Student: The target is a bacterial DUF488 domain-containing protein, and the binder is a nanobody.

Target sequence: MDIRCKRIYEHPAPLDGHRVLVDRLWPRGIRRTEAQLELWLPEIAPSNELRRWFAHEPQRFDEFTQRYRLELAGQAERLGQLRALAETGTLTLLYATRDDRRNNACVLADQLRASECRKS

Starting nanobody: QWQLVESGGGLVQAGGSLRLSCTASGFAVSKYWMGWYRQTAGNEREWVAFIVGGGFTNYADSVKGRFTISRDNAKNTVYLQMNSLKPEDTAVYYCATRFRVRGESYLYWGQGTPVTVSS

In silico complex, binder last:
């Protein structure tokens, strides 16, 4: 599976494939028509409690990752929908925050890839 | 050889309905992401709806509640039922699927079917 993470503020490109926003809140300054989304899936995003606790603090990212993975363990249906898209083309998970490494989309992408790699 | 053939477009009054069809050759629609796009003059193609997997569907906000995508696997055909049509829905409608070449994802398009909604 080809799963990518991209800031929603970067220009859409044809090679993005399936464009899916995975933040709970709609990004400021972007109209729905300009986002070129196939899916906005706010239900897969971290809970409001976890998002507020994390508050973009880099030192909290390791714990954020562990807690978000626990939330994702209860999201089999939505993870299955994202995998179905990824099986048919590139899946680009869009997010708003400036940190291109320590964000929810990156944790979600790793979770989706980890299930693919299970063998024997 | 892959082929997508759209049909069912035409002229309709606002508030009316049309059903578009897209018949595929060379692959099974049940195994691929299938989508509809539309294009007005001077603009880029706009995604409208998709169907994938075991029937997971989604729609652009502008058409939610009015349009329904479905498929008939025995006929290898995808449909777009368009109800409560508005003049803003006037466009050429394209059926599409996605395929992968060397890890890159590309859209494969049909020829398009024009839809005109008059007030």
């Amino acid at each position: 599976m080809d799963i990518r993470c991209k800031r929603i503020y970067e220009h859409p490109a044809p090679l993005d494939g399936h464009r899916v926003l995975v933040d709970r809140l709609w990004p400021r300054g972007i109209r729905r028509t300009e986002a070129q989304l196939e899916l906005w899936l706010p239900e897969i995003a971290p809970s409001n409690e976890l998002r507020r606790w994390f508050a973009h603090e880099p030192q909290r990212f390791d714990e954020f990752t562990q807690r978000y993975r626990l939330e994702l363990a209860g999201q089999a249906e939505r993870l299955g929908q994202l995998r179905a898209l990824a099986e048919t083309g590139t899946l680009t998970l869009l997010y708003a925050t400036r940190d291109d490494r320590r964000n929810n989309a990156c944790v979600l992408a790793d979770q989706l890839r980890a299930s693919e790699c299970r063998k024997s | 050889q892959w082929q997508l053939v759209e049909s069912g477009g035409g002229l309709v009054q606002a508030g009316g309905s049309l059903r578009l069809s897209c018949t595929a050759s060379g692959f099974a629609v049940s195994k691929y992401w299938m989508g509809w796009y539309r294009q007005t003059a001077g603009n880029e193609r706009e995604w409208v709806a998709f169907i994938v997997g075991g029937g997971f569907t989604n729609y652009a906000d502008s058409v939610k509640g009015r349009f329904t995508i479905s498929r008939d696997n025995a006929k290898n055909t995808v449909y777009l039922q368009m109800n409560s049509l508005k003049p803003e829905d006037t466009a050429v409608y394209y059926c599409a699927t996605r395929f992968r070449v060397r890890g890159e994802s590309y859209l494969y398009w049909g020829q398009g079917t024009p839809v005109t909604v008059s007030s």

Where does the nanobody sit?

Tutor: On a patch of helix, strand and loop that includes the target's His18, Glu38, Leu39, Leu85 and Thr88. All structures and binding effects here are computed predictions, with no experimental measurements behind them.

Student: The first trial is F50H+R98S. The binder's Phe50, in CDR2, lies against target Glu38 and Leu85, while its Arg98, in CDR3, touches Gly17 and His18 and forms a salt bridge with Glu38. What happens?

Tutor: Predicted affinity is far lower, and no reliable pose emerges. Losing both hydrophobic packing and a charge pair may be why. The starting design remains our reference, the best so far, on which each trial builds.

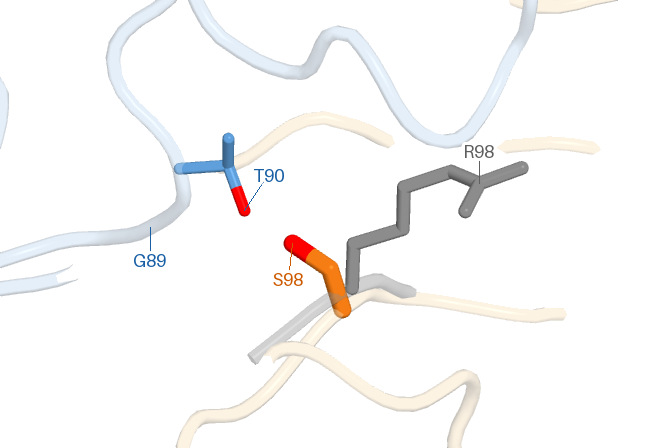
R98S near target Gly89 and Thr90, binders superimposed, with the old side chain gray, the new one orange and target residues blue. Each close-up shows one of several predicted models, with close polar atoms joined by dashes; the text counts only contacts that most of the models share.

Student: What about W33Y? In CDR1, Trp33 rests against target His18, Glu38 and Thr88, and hydrogen-bonds to Glu38.

Tutor: This swap is predicted to improve binding and joins the reference. Tyr33 keeps the same contacts, so they alone don't explain the gain. Perhaps its smaller ring and hydroxyl suit the geometry around Glu38 better.

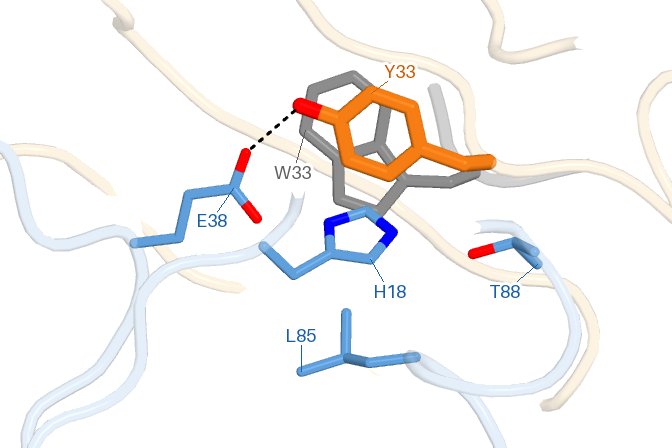
W33Y among target His18, Glu38, Leu85 and Thr88.

Student: And F50W+R100K? Phe50 covers target Glu38 and Leu85, and CDR3's Arg100 just grazes Asp2.

Tutor: That design is expected to be a much weaker binder, and its placement is uncertain. Lysine keeps the charge, while tryptophan may be too bulky, though their effects aren't separated.

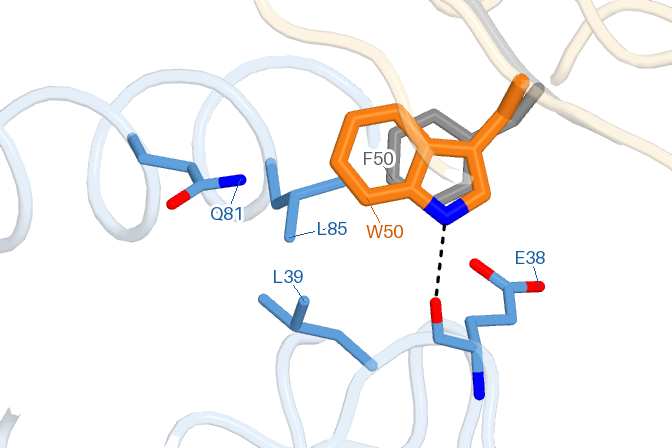
F50W beside target Glu38, Leu39, Gln81 and Leu85.

Student: In N58L+Y106W, CDR2's Asn58 starts out hydrogen-bonded to the target's Glu38 backbone, and CDR3's Tyr106 leans on Leu15. How does it fare?

Tutor: The pair is predicted to impair binding severely, leaving no dependable pose. Leucine's side chain cannot make that hydrogen bond, and tryptophan needs more room. Either could matter.

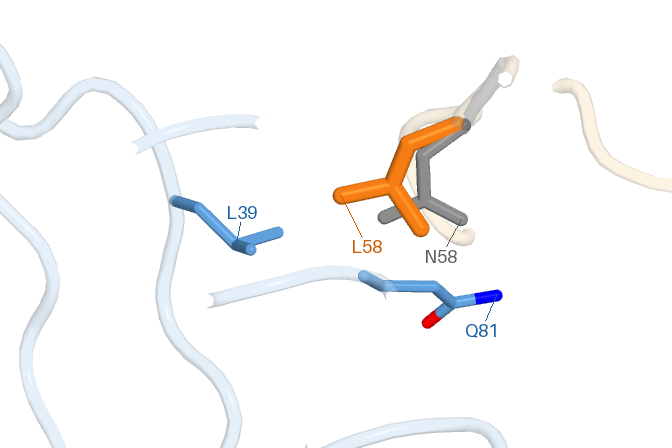
N58L near target Leu39 and Gln81, binders superimposed.

Student: What does R98E+S105E do? Arg98 touches target Gly17 and His18, hydrogen-bonds to the Gly17 backbone and pairs with Glu38. CDR3's Ser105 meets Gly89.

Tutor: Predicted affinity is much lower, with no trustworthy pose. Two new carboxylates plausibly suit a site containing acidic Glu38 poorly.

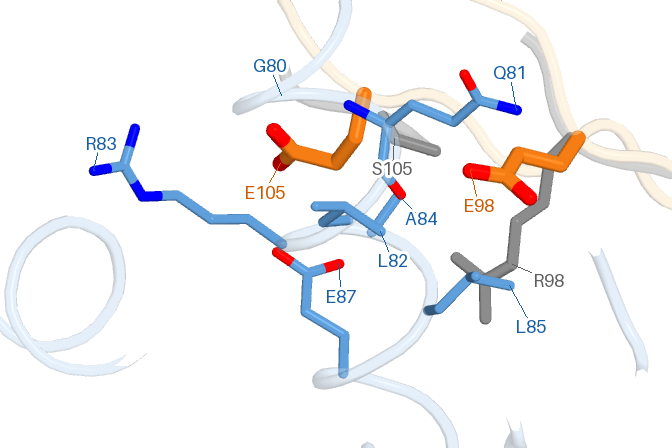
R98E+S105E near target Gln81, Arg83, Leu85 and Glu87, binders superimposed.

Student: How about F50Y alone, on the ring facing target Glu38 and Leu85?

Tutor: It is expected to be a far weaker binder and cannot be placed with confidence. Only a hydroxyl is added, which suggests this spot lacks room for it or penalizes burying a polar group.

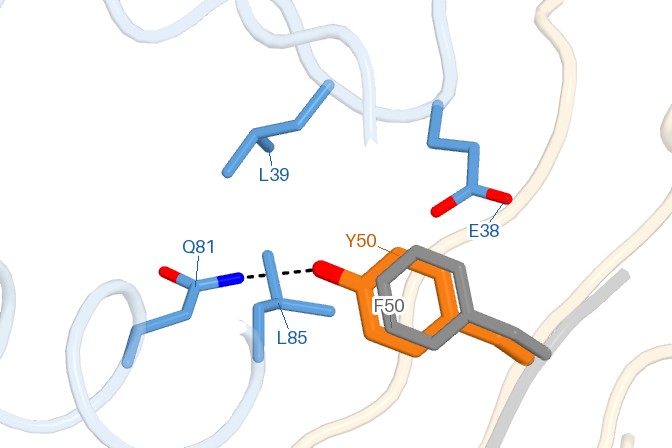
F50Y beside target Glu38, Leu39, Gln81 and Leu85.

Student: Next is E104R+S105A. CDR3's Glu104 forms a salt bridge with target Arg4 but also lies near negatively charged Asp2, and Ser105 touches target Gly89.

Tutor: These swaps are predicted to impair binding greatly. Ala105 still touches Gly89, but Arg104 puts a positive charge beside Arg4. Turning attraction into repulsion is a plausible cause, although the serine hydroxyl disappears too.

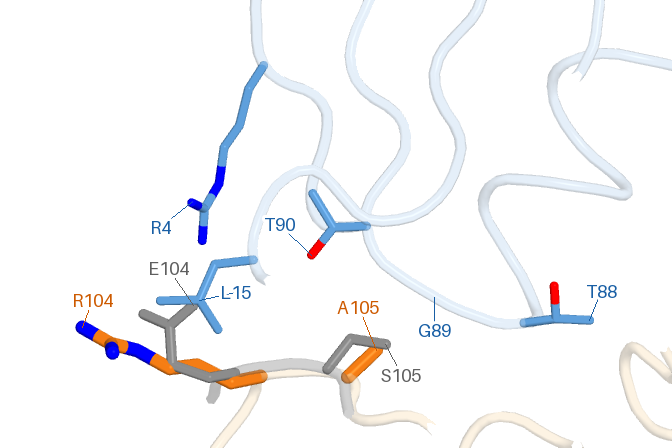
E104R+S105A with target Arg4, Leu15, Gly89 and Thr90.

Student: And Y33Q+G103K? Tyr33 contacts target His18, Glu38 and Thr88, while CDR3's Gly103 only brushes Asp2.

Tutor: Predicted affinity is far lower, and the pose is unresolved. Glutamine can hydrogen-bond but lacks the ring's packing surface, and replacing glycine might strain the loop.

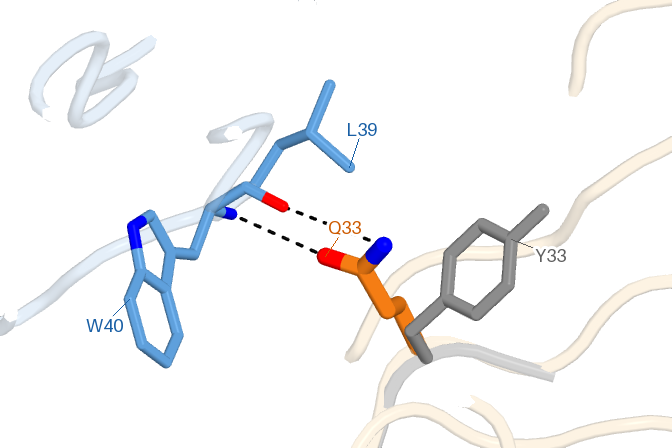
Y33Q near target Leu39 and Trp40, binders superimposed.

Student: What of N58R+R100N? Asn58 bonds to the target's Glu38 backbone, and Arg100 hardly reaches target Asp2.

Tutor: The result is expected to be a much weaker binder, without a reliable pose. Arginine may be too long to reproduce that backbone bond. Both Asn58 replacements come with a second swap, however, so its role remains an inference.

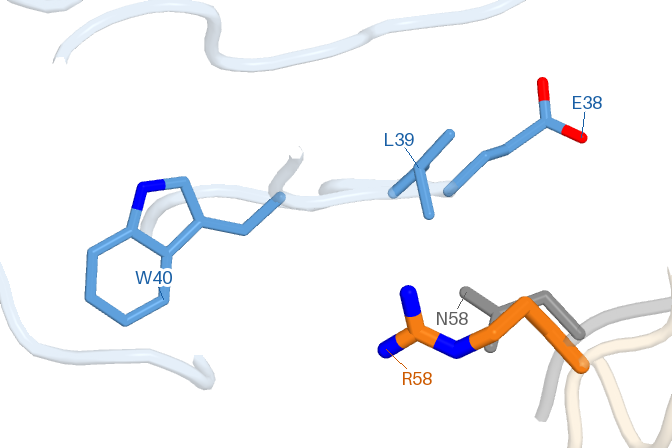
N58R beside target Glu38, Leu39 and Trp40.

Student: Then comes F56T+R98N. CDR2's Phe56 lies across target Leu39, Gln81 and Leu85, and Arg98 engages target Gly17, His18 and Glu38.

Tutor: Together they are predicted to impair binding sharply. No convincing pose remains, possibly because the shorter polar side chains neither cover the leucines nor supply a positive charge.

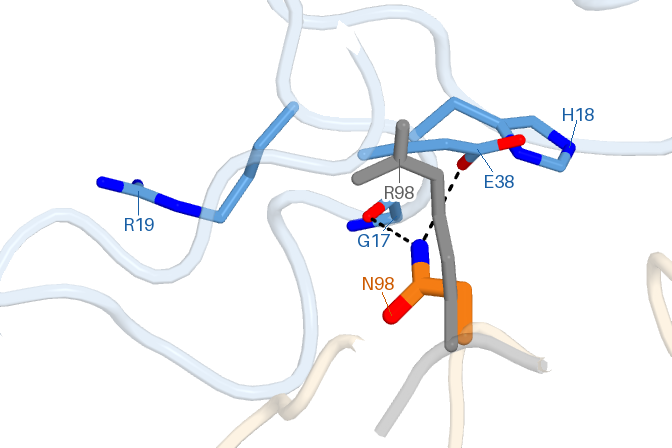
R98N near target Gly17, His18, Arg19 and Glu38, binders superimposed.

Student: What about Y32N+R102G? CDR1's Tyr32 skims target Thr88, and CDR3's Arg102 has no lasting target contact.

Tutor: Predicted affinity is higher, so both swaps enter the reference. Asn32 still only skims Thr88, and Gly102 makes no steady contact, leaving the gain unexplained. A change in loop shape is one possibility.

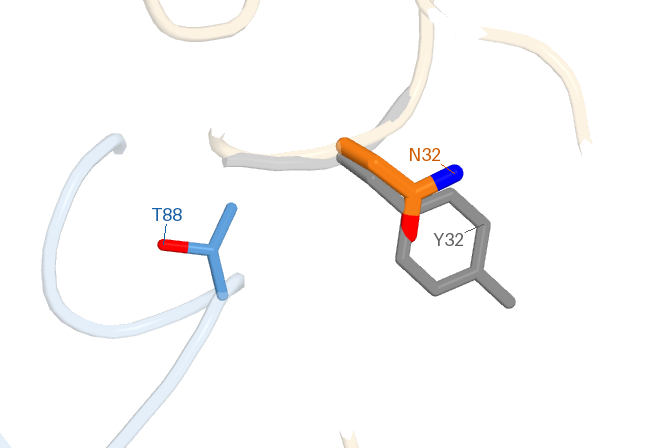
Y32N beside target Thr88.

Student: And G54E+V101R? Neither Gly54 in CDR2 nor Val101 in CDR3 consistently touches the target.

Tutor: This design is expected to be a stronger binder and becomes the reference. Neither new residue holds a target contact either, so the benefit may be indirect, and it can't be assigned to one swap.

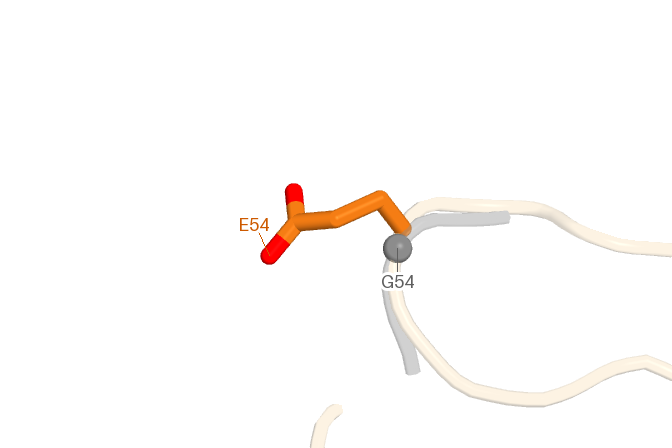
G54E, with no target residue near enough to draw.

Student: What does N32Q do, where Asn32 brushes target Thr88?

Tutor: Predicted affinity is essentially unchanged, and the reference keeps Asn32. Gln32 touches just as lightly, which may be why its extra length matters little. The reference's contact between Arg100 and target Gly89 disappears without evident cost.

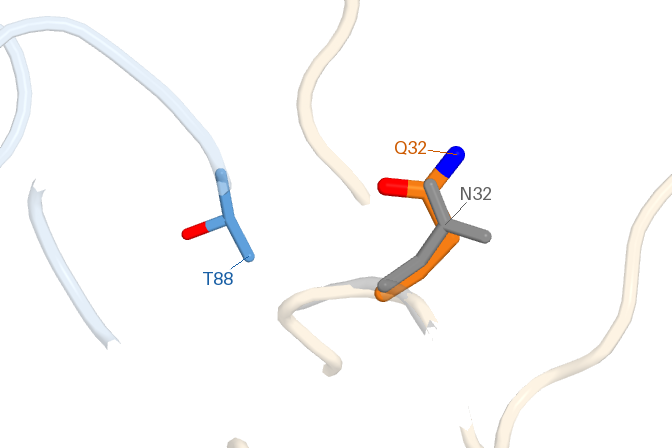
N32Q beside target Thr88.

Student: How about N32Y+R98T? Asn32 grazes target Thr88, and Arg98 now rests on target Gly17 and His18 without the Glu38 salt bridge.

Tutor: Predicted affinity is much lower. The pose shifts, and neither new residue keeps a steady contact. Binder Glu104 loses Arg4 and Leu15, and binder Ser105 loses Gly89. Arg98 may help position CDR3, though this pair doesn't isolate it.

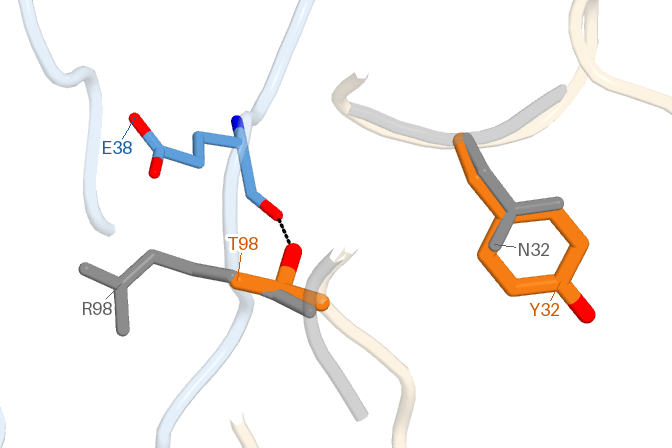
N32Y+R98T with target Glu38, binders superimposed.

Student: Next is Y33H+R100G. Tyr33 sits against target His18, Glu38 and Thr88, with its hydrogen bond to Glu38, and Arg100 touches target Gly89.

Tutor: The combination is predicted to impair binding heavily. His33 keeps the hydrogen bond and touches His18 and Thr88, but stops packing against Glu38, while Gly100 has no stable contact. Binder Arg98 regains its Glu38 salt bridge, yet Glu104 loses target Arg4, and Ser105 loses target Gly89 and Thr90. A smaller ring and a looser CDR3 could both contribute.

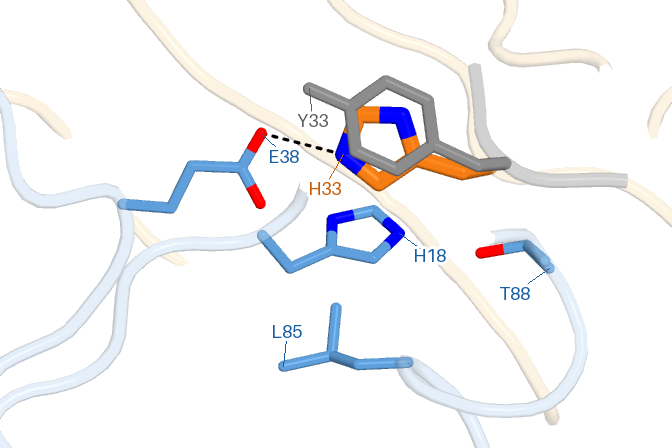
Y33H among target His18, Glu38, Leu85 and Thr88.

Student: And Y33L+F56H? Tyr33 meets target His18, Glu38 and Thr88, and Phe56 covers target Leu39, Gln81 and Leu85.

Tutor: That is expected to be a far weaker binder, with no dependable placement. Leucine cannot supply the tyrosine's hydrogen bond, and histidine is probably a poorer partner for the target's leucines.

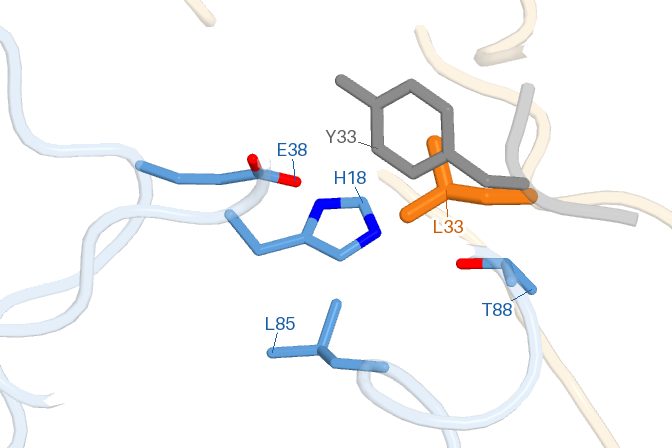
Y33L among target His18, Glu38, Leu85 and Thr88.

Student: What about R98Y alone, where arginine lies against target Gly17 and His18?

Tutor: It is predicted to impair binding severely, and the pose becomes uncertain. This isolates position 98. A rigid, neutral ring apparently cannot stand in for the long, flexible, positive side chain.

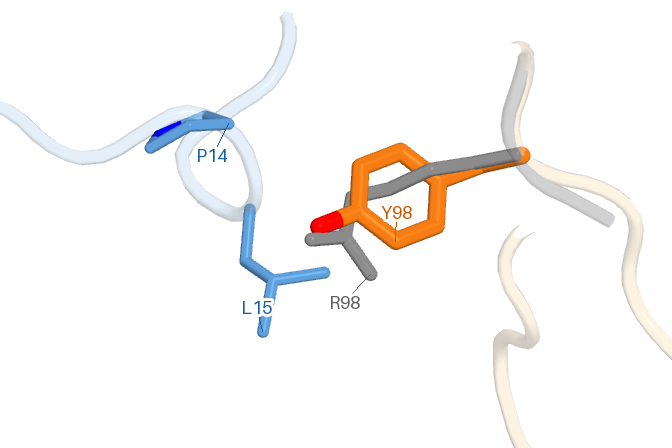
R98Y near target Pro14 and Leu15, binders superimposed.

Student: And F56L+Y106I? Phe56 spans target Leu39, Gln81 and Leu85, and Tyr106 touches target Leu15.

Tutor: Predicted affinity is far lower. Leu56 reaches only Gln81, and Ile106 has no steady contact. Binder Val52 loses Leu85, Glu104 loses target Arg4, and Ser105 loses target Thr90, although Arg98 gains a hydrogen bond to target His18 and a salt bridge to Glu38. Hydrophobicity without the rings' reach seems insufficient at one or both positions.

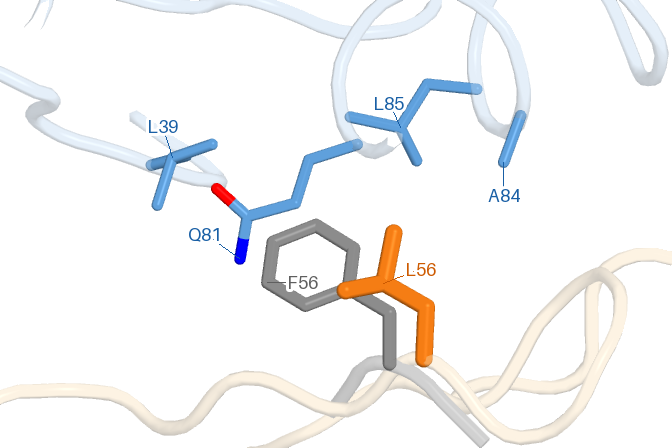
F56L beside target Leu39, Gln81, Ala84 and Leu85.

Student: Which design is best overall?

Tutor: The reference carrying Y32N+W33Y+G54E+V101R+R102G. Its predicted affinity is far higher than the starting design's, and its interface is modelled with confidence.

Final nanobody: QWQLVESGGGLVQAGGSLRLSCTASGFAVSKNYMGWYRQTAGNEREWVAFIVGEGFTNYADSVKGRFTISRDNAKNTVYLQMNSLKPEDTAVYYCATRFRRGGESYLYWGQGTPVTVSS

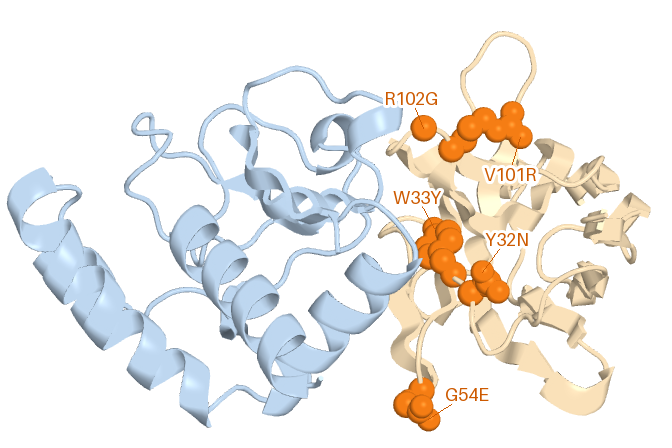
The whole final complex, with the target pale blue, the binder pale orange and side chains that differ from the start as orange spheres.

Student: So what does this target want from a binder?

Tutor: The predictions favor closely fitted aromatic rings around target Glu38 and Leu85. On the binder, that means Tyr33 for packing plus a hydrogen bond, Phe50 without even an added hydroxyl, and probably Phe56 across the target's leucines. They also favor long, positive Arg98 against target Gly17 and His18. Its salt bridge to Glu38 is absent from the best design, so that bond alone is a poor guide.

Paired swaps suggest, less firmly, keeping Asn58 for the backbone hydrogen bond, acidic Glu104 opposite target Arg4, small Ser105 by target Gly89 and Thr90, and Tyr106 on target Leu15. The binder's Trp47 and Val52 add packing and its Asp61 pairs with target Arg32, but none of these is varied.

The predictions argue against shrinking the central rings beyond tyrosine or phenylalanine, replacing Arg98, or facing target Arg4 with a positive charge. Apart from W33Y, the changes they favor lie at loop positions with little or no target contact and leave the central contacts in place.